# Nanobody variants against the energy transducer TonB from *Sphingomonas*

## Starting design

The target was the energy transducer TonB from *Sphingomonas*, possibly a single domain of it. TonB proteins pass energy from the inner membrane to transporters in the outer membrane of Gram-negative bacteria. The binder was a nanobody of 120 residues. No binding was measured for anything on this page; structures and effects alike are computed.

Target sequence: MTHTHSFDEARWIAALGTAIDRATAADPITPGIRYRSGTATLAFCVDASGAISDIRVIEGSGDDSLDRRAIAKLRRAEPLPQGPAGAARRTHLAVVQVAEPVRLPQQNDEKRRILTIA

Starting binder sequence: DVQLVESGGGLVQPGGSLRLSCAASGDTSGIALMGWYRQAPGKQRELVATITSYDNKVYADSVKGRFTISRDNAKNTVYLQMNSLRPEDTAVYYCNAISQEPSGRFERYWGQGTLVTVSS

Predicted starting complex, target first:
Amino acid sequence: MTHTHSFDEARWIAALGTAIDRATAADPITPGIRYRSGTATLAFCVDASGAISDIRVIEGSGDDSLDRRAIAKLRRAEPLPQGPAGAARRTHLAVVQVAEPVRLPQQNDEKRRILTIA
Amino acid sequence: DVQLVESGGGLVQPGGSLRLSCAASGDTSGIALMGWYRQAPGKQRELVATITSYDNKVYADSVKGRFTISRDNAKNTVYLQMNSLRPEDTAVYYCNAISQEPSGRFERYWGQGTLVTVSS
């Protein structure tokens, strides 16, 4: 079995994954509310300081607002765990599932009332 | 280039289980994500599950709780454990990877697909 990372780097990578999972957990859903949902694949860099940089949308959800929400969710993972000294800057992907409530039109359609955006 | 080879498809009864494997070879050092998509006759290809190099896992709602994605870094292989199979899971299952090429671009690679048929 080939292990291309040092033990400390492998532990750092696992800790990064846990932090990103927590930050990108599925959005809460309120019963009875209609949602727009999507999945965005983001690329970003992480260095040993735990800083996130160079966020890019590799494959969008098809909706700019949902993509911006995905980016914001990733940003909330900061501060990421710090890595061992000398760990290389690495590019990572995150697959982020997002949902936003459907906004009602300005007309008073009670079936489409805007509720709290979560 | 990355080459992906699937295995494990077949015919199974409803309620049964299958385990799909996908081995990656070639220039695998840039692989950042691997996963499974499926395409049933007459439908668009849809996401089933993905796993990143950091063990972040995403599942389609239709398979949550029944399917599990995992990977073995030493073998550059991902697995899809499919339990409690239903006729609506019948599809060609495609392995997929996203890799960062030396140019810095991300490229998506596909396997040839493996047929899973869930039928009595």

Residues are numbered sequentially along each chain, so the binder's numbers do not follow an antibody numbering scheme.

In the starting model, all three CDRs touched a surface made of a target helix and neighbouring strands. In CDR1, the binder's Ala32 and Leu33 lay against the target's Leu93. In CDR2, Tyr54 covered the target's Ile13, Gly17 and His92, Asn56 hydrogen-bonded to the target's Asp21, and Val58 sat against Val95 and Gln97. In CDR3, Phe106 reached four target residues (Ala43, Ile58, Thr91 and Leu93), with Ile98 on Leu93 and Gln100 on Thr91 nearby. Arg108 formed a salt bridge with the target's Glu59.

The surface was therefore mostly apolar, with acidic residues at Asp21 and Glu59. Each variant below is compared with the reference, meaning the best design up to that point.

## 1. Ser53→Leu + Asn56→Lys

As for Ser53→Leu + Asn56→Lys, the binder was predicted to end up binding far worse. Both mutations were in CDR2. In the reference, Ser53 only grazed the target's Ile13, while Asn56 hydrogen-bonded to Asp21. In the variant, Leu53 had no steady contact with the target. Lys56 looked well placed on paper, with a salt bridge to Asp21 and a hydrogen bond to Thr24.

The new contacts do not explain so large a loss, and the pair cannot show which mutation caused it. The starting design remained the reference.

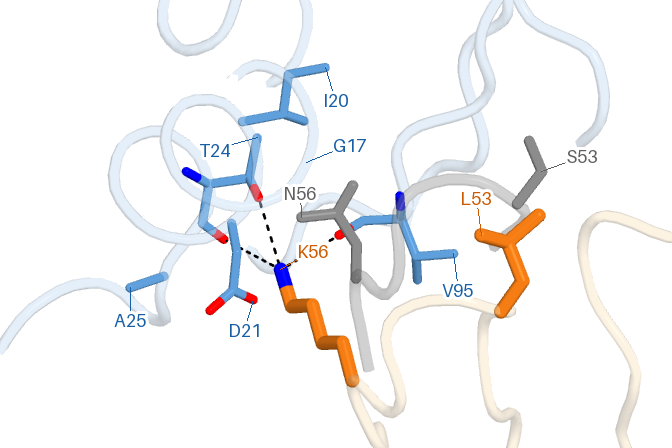
Close-up of Ser53→Leu + Asn56→Lys near target residues Asp21 and Thr24, with the old side chains in gray, the new ones in orange and the target's residues in blue. Throughout, dashed lines are the polar contacts of just the one model drawn; the text counts only contacts that most of the models share.

## 2. Ala32→Glu

After Ala32→Glu, the binder likely bound tighter, according to the prediction. This CDR1 residue sat over the target's Leu93. Alanine touched Leu93 and nothing else. Glutamate kept that contact and added a hydrogen bond to the neighbouring His92.

A plausible reason is size: the longer side chain could reach more of the target than alanine's single methyl group. The variant with Glu32 became the reference.

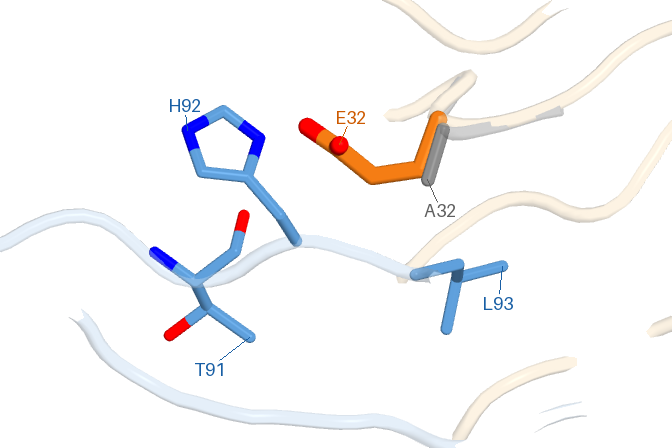
Close-up of Ala32→Glu, with target residues Thr91, His92 and Leu93.

## 3. Tyr59→Ser

Here is what Tyr59→Ser was predicted to do to this binder: it left affinity about unchanged. Residue 59 lies at the end of CDR2, where its backbone, not its side chain, hydrogen-bonded to the target's Gln97. That bond was still there with serine.

The likely reading is that the tyrosine ring contributed little, since the one listed contact did not depend on it. The mutation was not carried forward, and the Glu32 design stayed the reference.

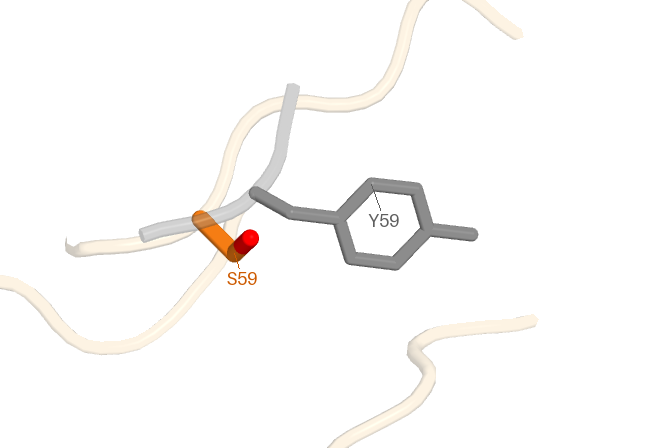
Close-up of Tyr59→Ser, where no target residue is close enough to be drawn.

## 4. Phe106→Tyr

The predicted outcome of Phe106→Tyr for engagement of the target was a loss. Phe106, in CDR3, packed against the target's Ala43, Ile58, Thr91 and Leu93. Tyrosine kept the aromatic ring and three of those contacts but lost Thr91. Elsewhere, the binder's Glu32 lost its hydrogen bond to His92 and Tyr54 lost Ile13, while Asn56 gained packing on Asp21.

Tyrosine differs from phenylalanine only by a hydroxyl group, so the added polarity probably suited this largely apolar spot poorly. Phe106 was kept in the reference.

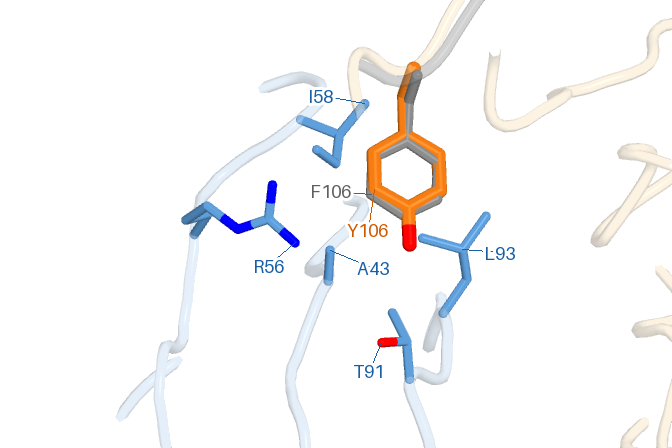
Close-up of Phe106→Tyr, with target residues Ala43, Ile58, Thr91 and Leu93 among those drawn.

## 5. Phe106→Leu

Phe106→Leu appeared detrimental to binding in the prediction. Of phenylalanine's four target contacts, leucine kept only Thr91. The binder also shifted on the target. Its Tyr37 gained packing and a hydrogen bond with the target's Glu59, while Glu32 lost its bond to His92, and Tyr54 lost Ile13 and His92.

Leucine is apolar but smaller than phenylalanine and not aromatic. It probably covered too little of the surface for the new Tyr37 contacts to make up the difference, though the shift blurs the comparison. The reference was unchanged.

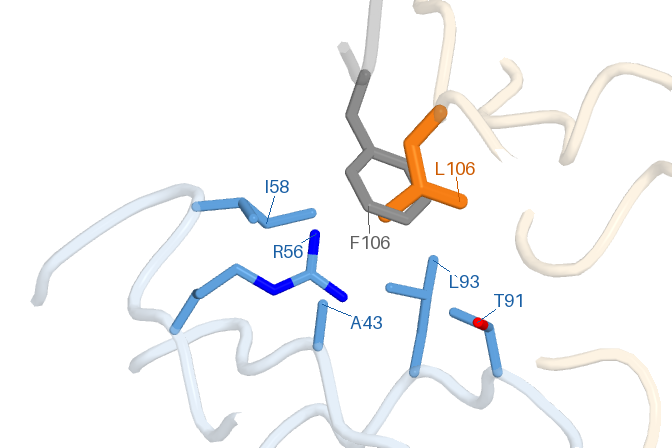
Close-up of Phe106→Leu, with target residues Ala43, Ile58, Thr91 and Leu93 among those drawn.

## 6. Asn56→Asp

In the Asn56→Asp variant, the binder's modelled hold on the target was much weaker. Asn56, in CDR2, hydrogen-bonded to the target's Asp21. Aspartate lost that bond and packed on Gly17 instead. Glu32's bond to His92 and Tyr54's packing on Leu93 were lost as well.

Charge offers a simple explanation: the mutation placed a second negative group near the target's acidic Asp21, where repulsion would be expected. Asn56 stayed in the reference.

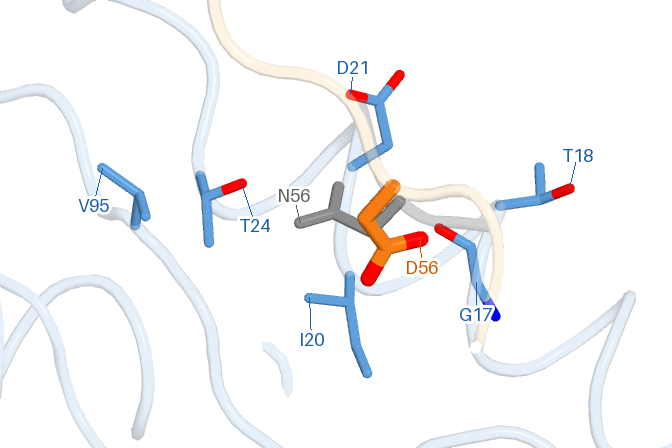
Close-up of Asn56→Asp, with target residues Gly17 and Asp21 among those drawn.

## 7. Ser53→Ile

As for Ser53→Ile, the binder was predicted to end up binding far worse. In the reference, Ser53 made only slight contact with the target's Ile13 and His92. The variant's placement on the target could not be modelled reliably, so its contacts cannot be read.

Isoleucine is much bulkier and less polar than serine, and this spot may not accommodate that change. The earlier pair containing Ser53→Leu fits the same idea without proving it. Ser53 was retained, and the reference did not change.

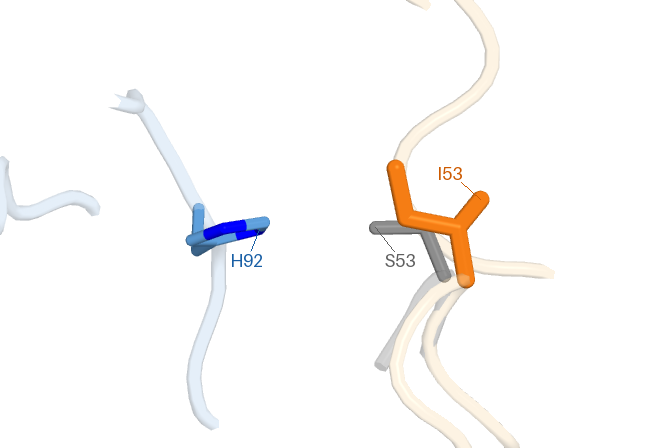
Close-up of Ser53→Ile near the target's His92, with the variant laid onto the earlier design's pose.

## 8. Gly104→Pro + Phe106→Val

After Gly104→Pro + Phe106→Val, the binder likely bound about as before. Both mutations were in CDR3. Gly104 had only skimmed the target's Arg56; Pro104 made a hydrogen bond to it through its backbone. Val106 kept just one of phenylalanine's contacts, Ile58.

The binder shifted again. Tyr37 gained packing and a hydrogen bond with Glu59, and Ser103 gained a hydrogen bond to Thr91. Glu32 lost its bond to His92, and Tyr54 lost Leu93.

The gains may have offset the smaller side chain at 106, but the pair does not show what either mutation would do alone. Neither was carried forward.

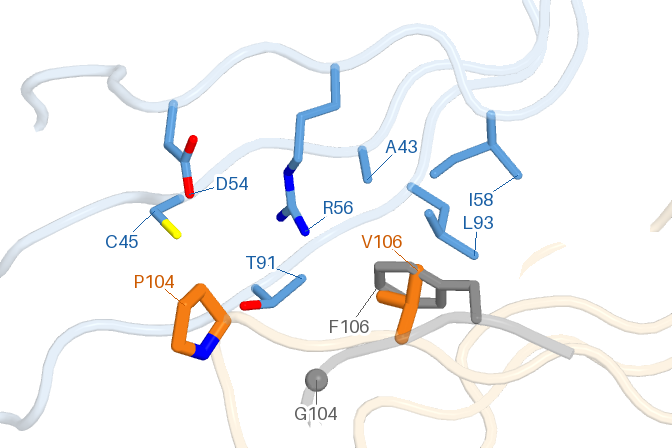
Close-up of Gly104→Pro + Phe106→Val, with target residues Arg56, Ile58 and Thr91 among those drawn.

## 9. Asn56→Ser

Here is what Asn56→Ser was predicted to do to this binder: it raised affinity. Serine is smaller than asparagine but also polar and uncharged, and it kept the hydrogen bond to the target's Asp21. The only other listed change was a loss, as Tyr54 no longer packed on Ile13.

The contacts therefore do not account for the gain. They show only that the smaller side chain could still serve Asp21. The variant became the reference, now carrying Glu32 and Ser56.

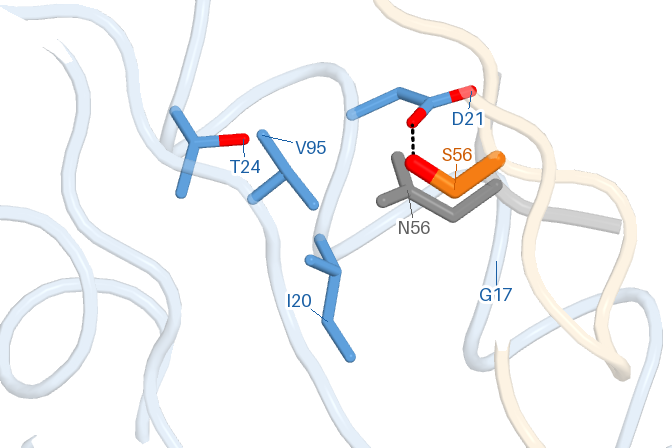
Close-up of Asn56→Ser, with target residues Gly17 and Asp21 among those drawn.

## 10. Arg108→Leu

The predicted outcome of Arg108→Leu for engagement of the target was a loss. Arg108, in CDR3, formed a salt bridge with the target's Glu59. Leucine gave that up and packed on Ile58.

An apolar side chain is probably a poor neighbour for a charged glutamate, and the contact with Ile58 did not compensate. Arg108 stayed in the reference.

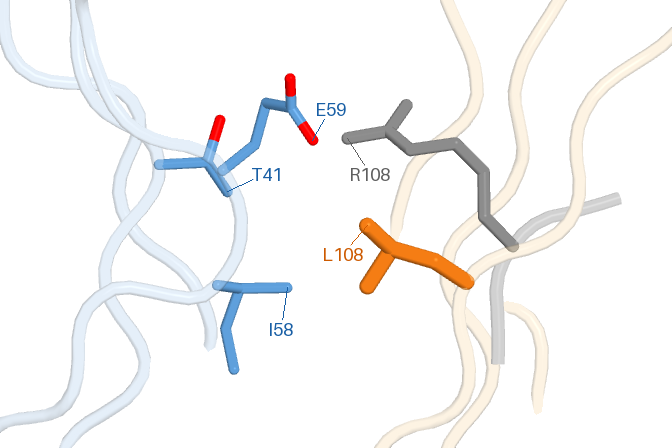
Close-up of Arg108→Leu, with target residues Thr41, Ile58 and Glu59.

## 11. Tyr54→Asp

Tyr54→Asp appeared strongly detrimental to binding in the prediction. Tyr54, in CDR2, packed on the target's Gly17, Ile20, His92 and Leu93, and its side chain hydrogen-bonded to the backbone of Leu93. Aspartate touched only His92, by packing and a hydrogen bond. Two CDR1 contacts also went: Glu32's bond to His92 and Leu33's packing on Val95.

A short, charged side chain probably could not replace tyrosine's broad cover over a mainly apolar patch. The reference kept Tyr54.

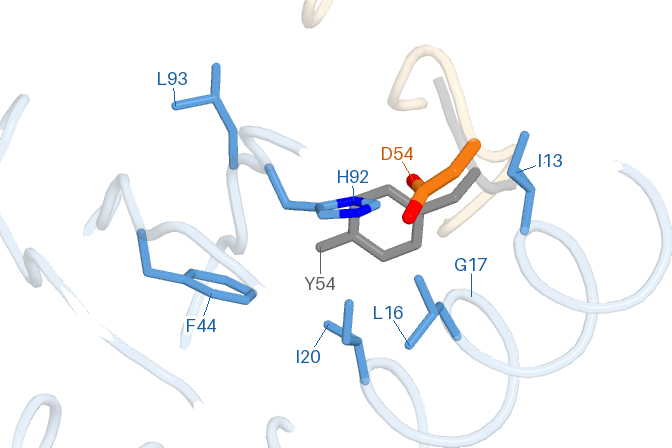
Close-up of Tyr54→Asp, with target residues Gly17, Ile20, His92 and Leu93 among those drawn.

## 12. Leu33→Glu + Phe106→Pro

In the Leu33→Glu + Phe106→Pro variant, the binder's predicted hold on the target was much weaker. In the reference, Leu33 in CDR1 packed on the target's Val95, and Phe106 in CDR3 covered Ala43, Ile58, Thr91 and Leu93. The variant had no dependable modelled placement, so its new contacts are unknown.

The pair put a charge in place of one apolar side chain and removed the aromatic ring of another, and either change could plausibly hurt here. Their effects cannot be separated. The reference stood.

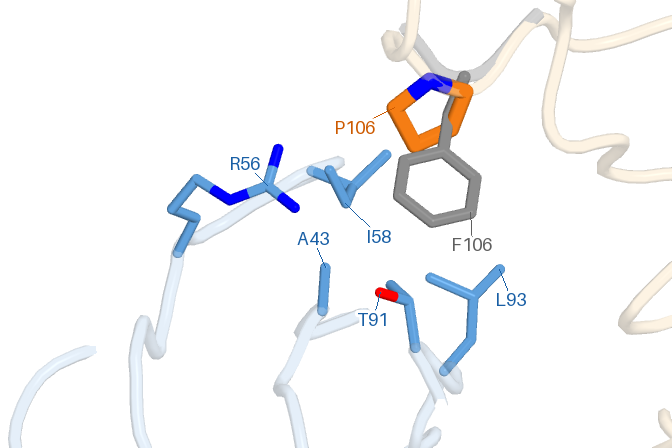
Close-up of Phe106→Pro, with the variant laid onto the earlier design's pose and target residues Ala43, Ile58, Thr91 and Leu93 among those drawn.

## 13. Ser56→Thr

As for Ser56→Thr, the binder was predicted to end up binding worse. Ser56 hydrogen-bonded to the target's Asp21. Threonine also has a hydroxyl group, yet it lost the bond and merely packed on Gly17 and Asp21.

Threonine's extra methyl group adds bulk, which may have disturbed the arrangement serine allowed. Ser56 remained in the reference.

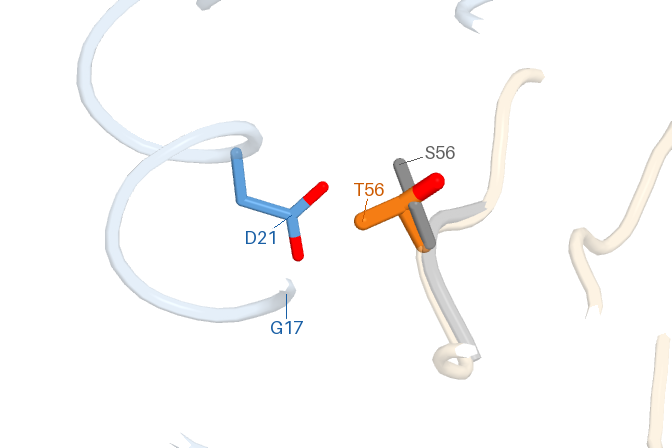
Close-up of Ser56→Thr, with target residues Gly17 and Asp21.

## 14. Glu32→Leu + Tyr54→Ile

After Glu32→Leu + Tyr54→Ile, the binder likely bound tighter, according to the prediction. In CDR1, Glu32 had hydrogen-bonded to the target's His92 and packed on His92 and Leu93; Leu32 packed on Thr91 and Leu93. In CDR2, Tyr54 gave up its hydrogen bond to the backbone of Leu93, along with its packing on Ile20 and Leu93. Ile54 instead packed on Ile13, Leu16, Gly17 and His92.

Elsewhere, Phe106 gained contact with Arg56 and Leu33 lost Val95. Two hydrogen bonds were thus exchanged for apolar contacts, which probably suited this greasy part of the target. The pair does not reveal how much each mutation contributed. Both were carried forward, giving a reference with Leu32, Ile54 and Ser56.

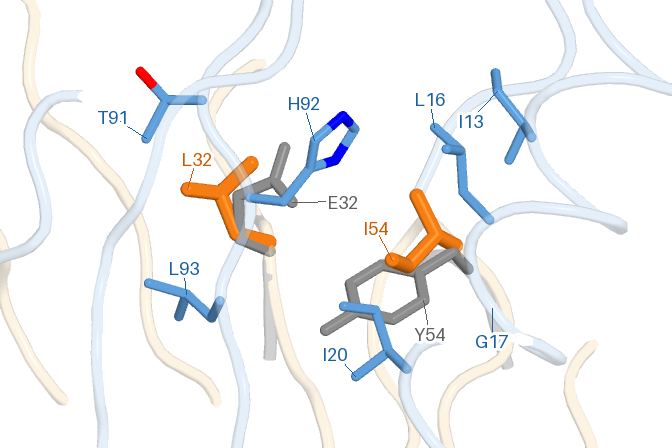
Close-up of Glu32→Leu + Tyr54→Ile, with target residues Ile13, Leu16, Gly17, His92 and Leu93 among those drawn.

## 15. Arg108→Ser

Here is what Arg108→Ser was predicted to do to this binder: it kept affinity about unchanged. The salt bridge to the target's Glu59 disappeared, and Ser108 hardly met that residue. The binder's Thr50 gained packing on Val95.

The salt bridge was apparently worth little overall. Serine, unlike the leucine tried here earlier, is polar and so may be easier to tolerate beside Glu59. The reference kept Arg108.

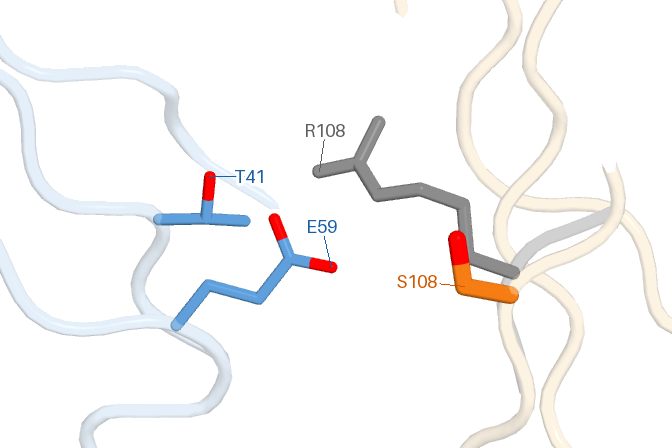
Close-up of Arg108→Ser, with target residues Thr41 and Glu59.

## 16. Ile31→Met

The predicted outcome of Ile31→Met for engagement of the target was no real change. Ile31, in CDR1, lightly touched the target's Met1. Methionine packed on it more fully.

Both side chains are apolar, and the added contact involved only the first residue of the target, which may explain why little changed. The reference kept Ile31.

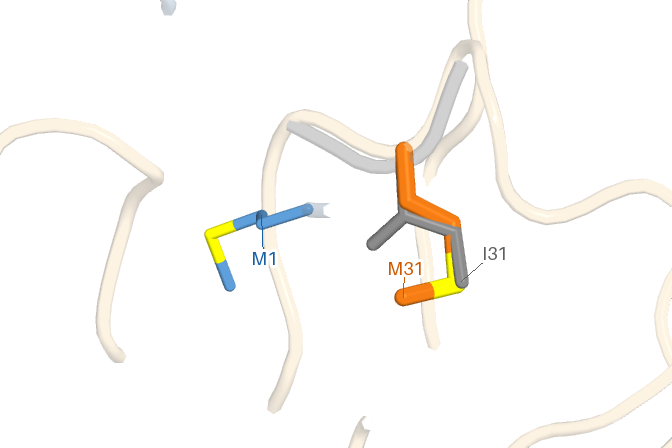
Close-up of Ile31→Met, with target residue Met1.

## Final design

The best design was the reference that came out of variant 14. It differed from the start by Ala32→Leu, Tyr54→Ile and Asn56→Ser, and was predicted to bind far better than the starting design.

Final binder sequence: DVQLVESGGGLVQPGGSLRLSCAASGDTSGILLMGWYRQAPGKQRELVATITSIDSKVYADSVKGRFTISRDNAKNTVYLQMNSLRPEDTAVYYCNAISQEPSGRFERYWGQGTLVTVSS

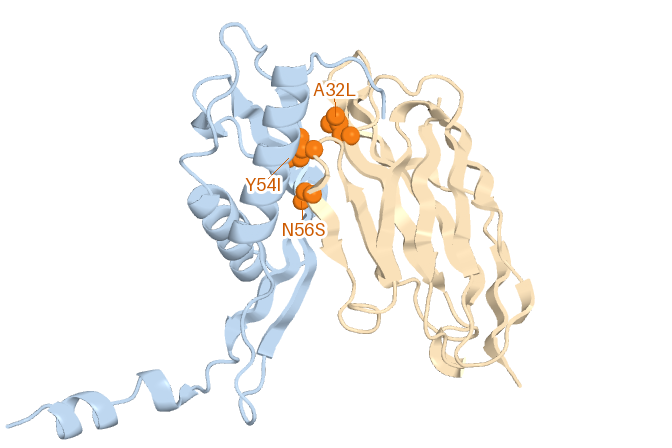
The whole final complex, with the target in pale blue, the binder in pale orange and the side chains that differ from the start as orange spheres.

## What this target wants from a binder

The predictions favored apolar cover over the helix and strands, with small polar groups where the target turns acidic.

Position 106 anchored CDR3 in the final model, touching the target's Ala43, Arg56, Ile58, Thr91 and Leu93. Phenylalanine was the best choice seen. Tyrosine and leucine were each worse, while valine held level only alongside Gly104→Pro. Proline was tried only with Leu33→Glu, in a variant that did far worse.

Position 54 called for a side chain that covers the helix and His92. Tyrosine served, and isoleucine was part of an improved pair; aspartate should be avoided. At position 32, glutamate improved on alanine, and leucine did well together with Ile54. Reach seemed to matter there, and a charge was not essential. Leu33 is best left apolar, though its only replacement was tested in a pair.

Position 56, facing the target's Asp21, favored a small, uncharged polar residue. Serine beat asparagine, threonine was worse than serine, and aspartate was far worse than asparagine. Lysine failed only in company with Ser53→Leu, so its own effect remains open. Next to it, position 53 is best kept as serine: isoleucine alone was far worse.

Position 108, near the target's Glu59, accepted arginine or serine but not leucine. Positions 59 and 31 had more freedom. Tyr59 worked through its backbone and could become serine, and Ile31 could become methionine, with little predicted effect.

A new contact was not a reliable sign of a better design. Lys56 gained a salt bridge in a variant that fared far worse, and Ser56 improved the prediction without gaining any contact at all.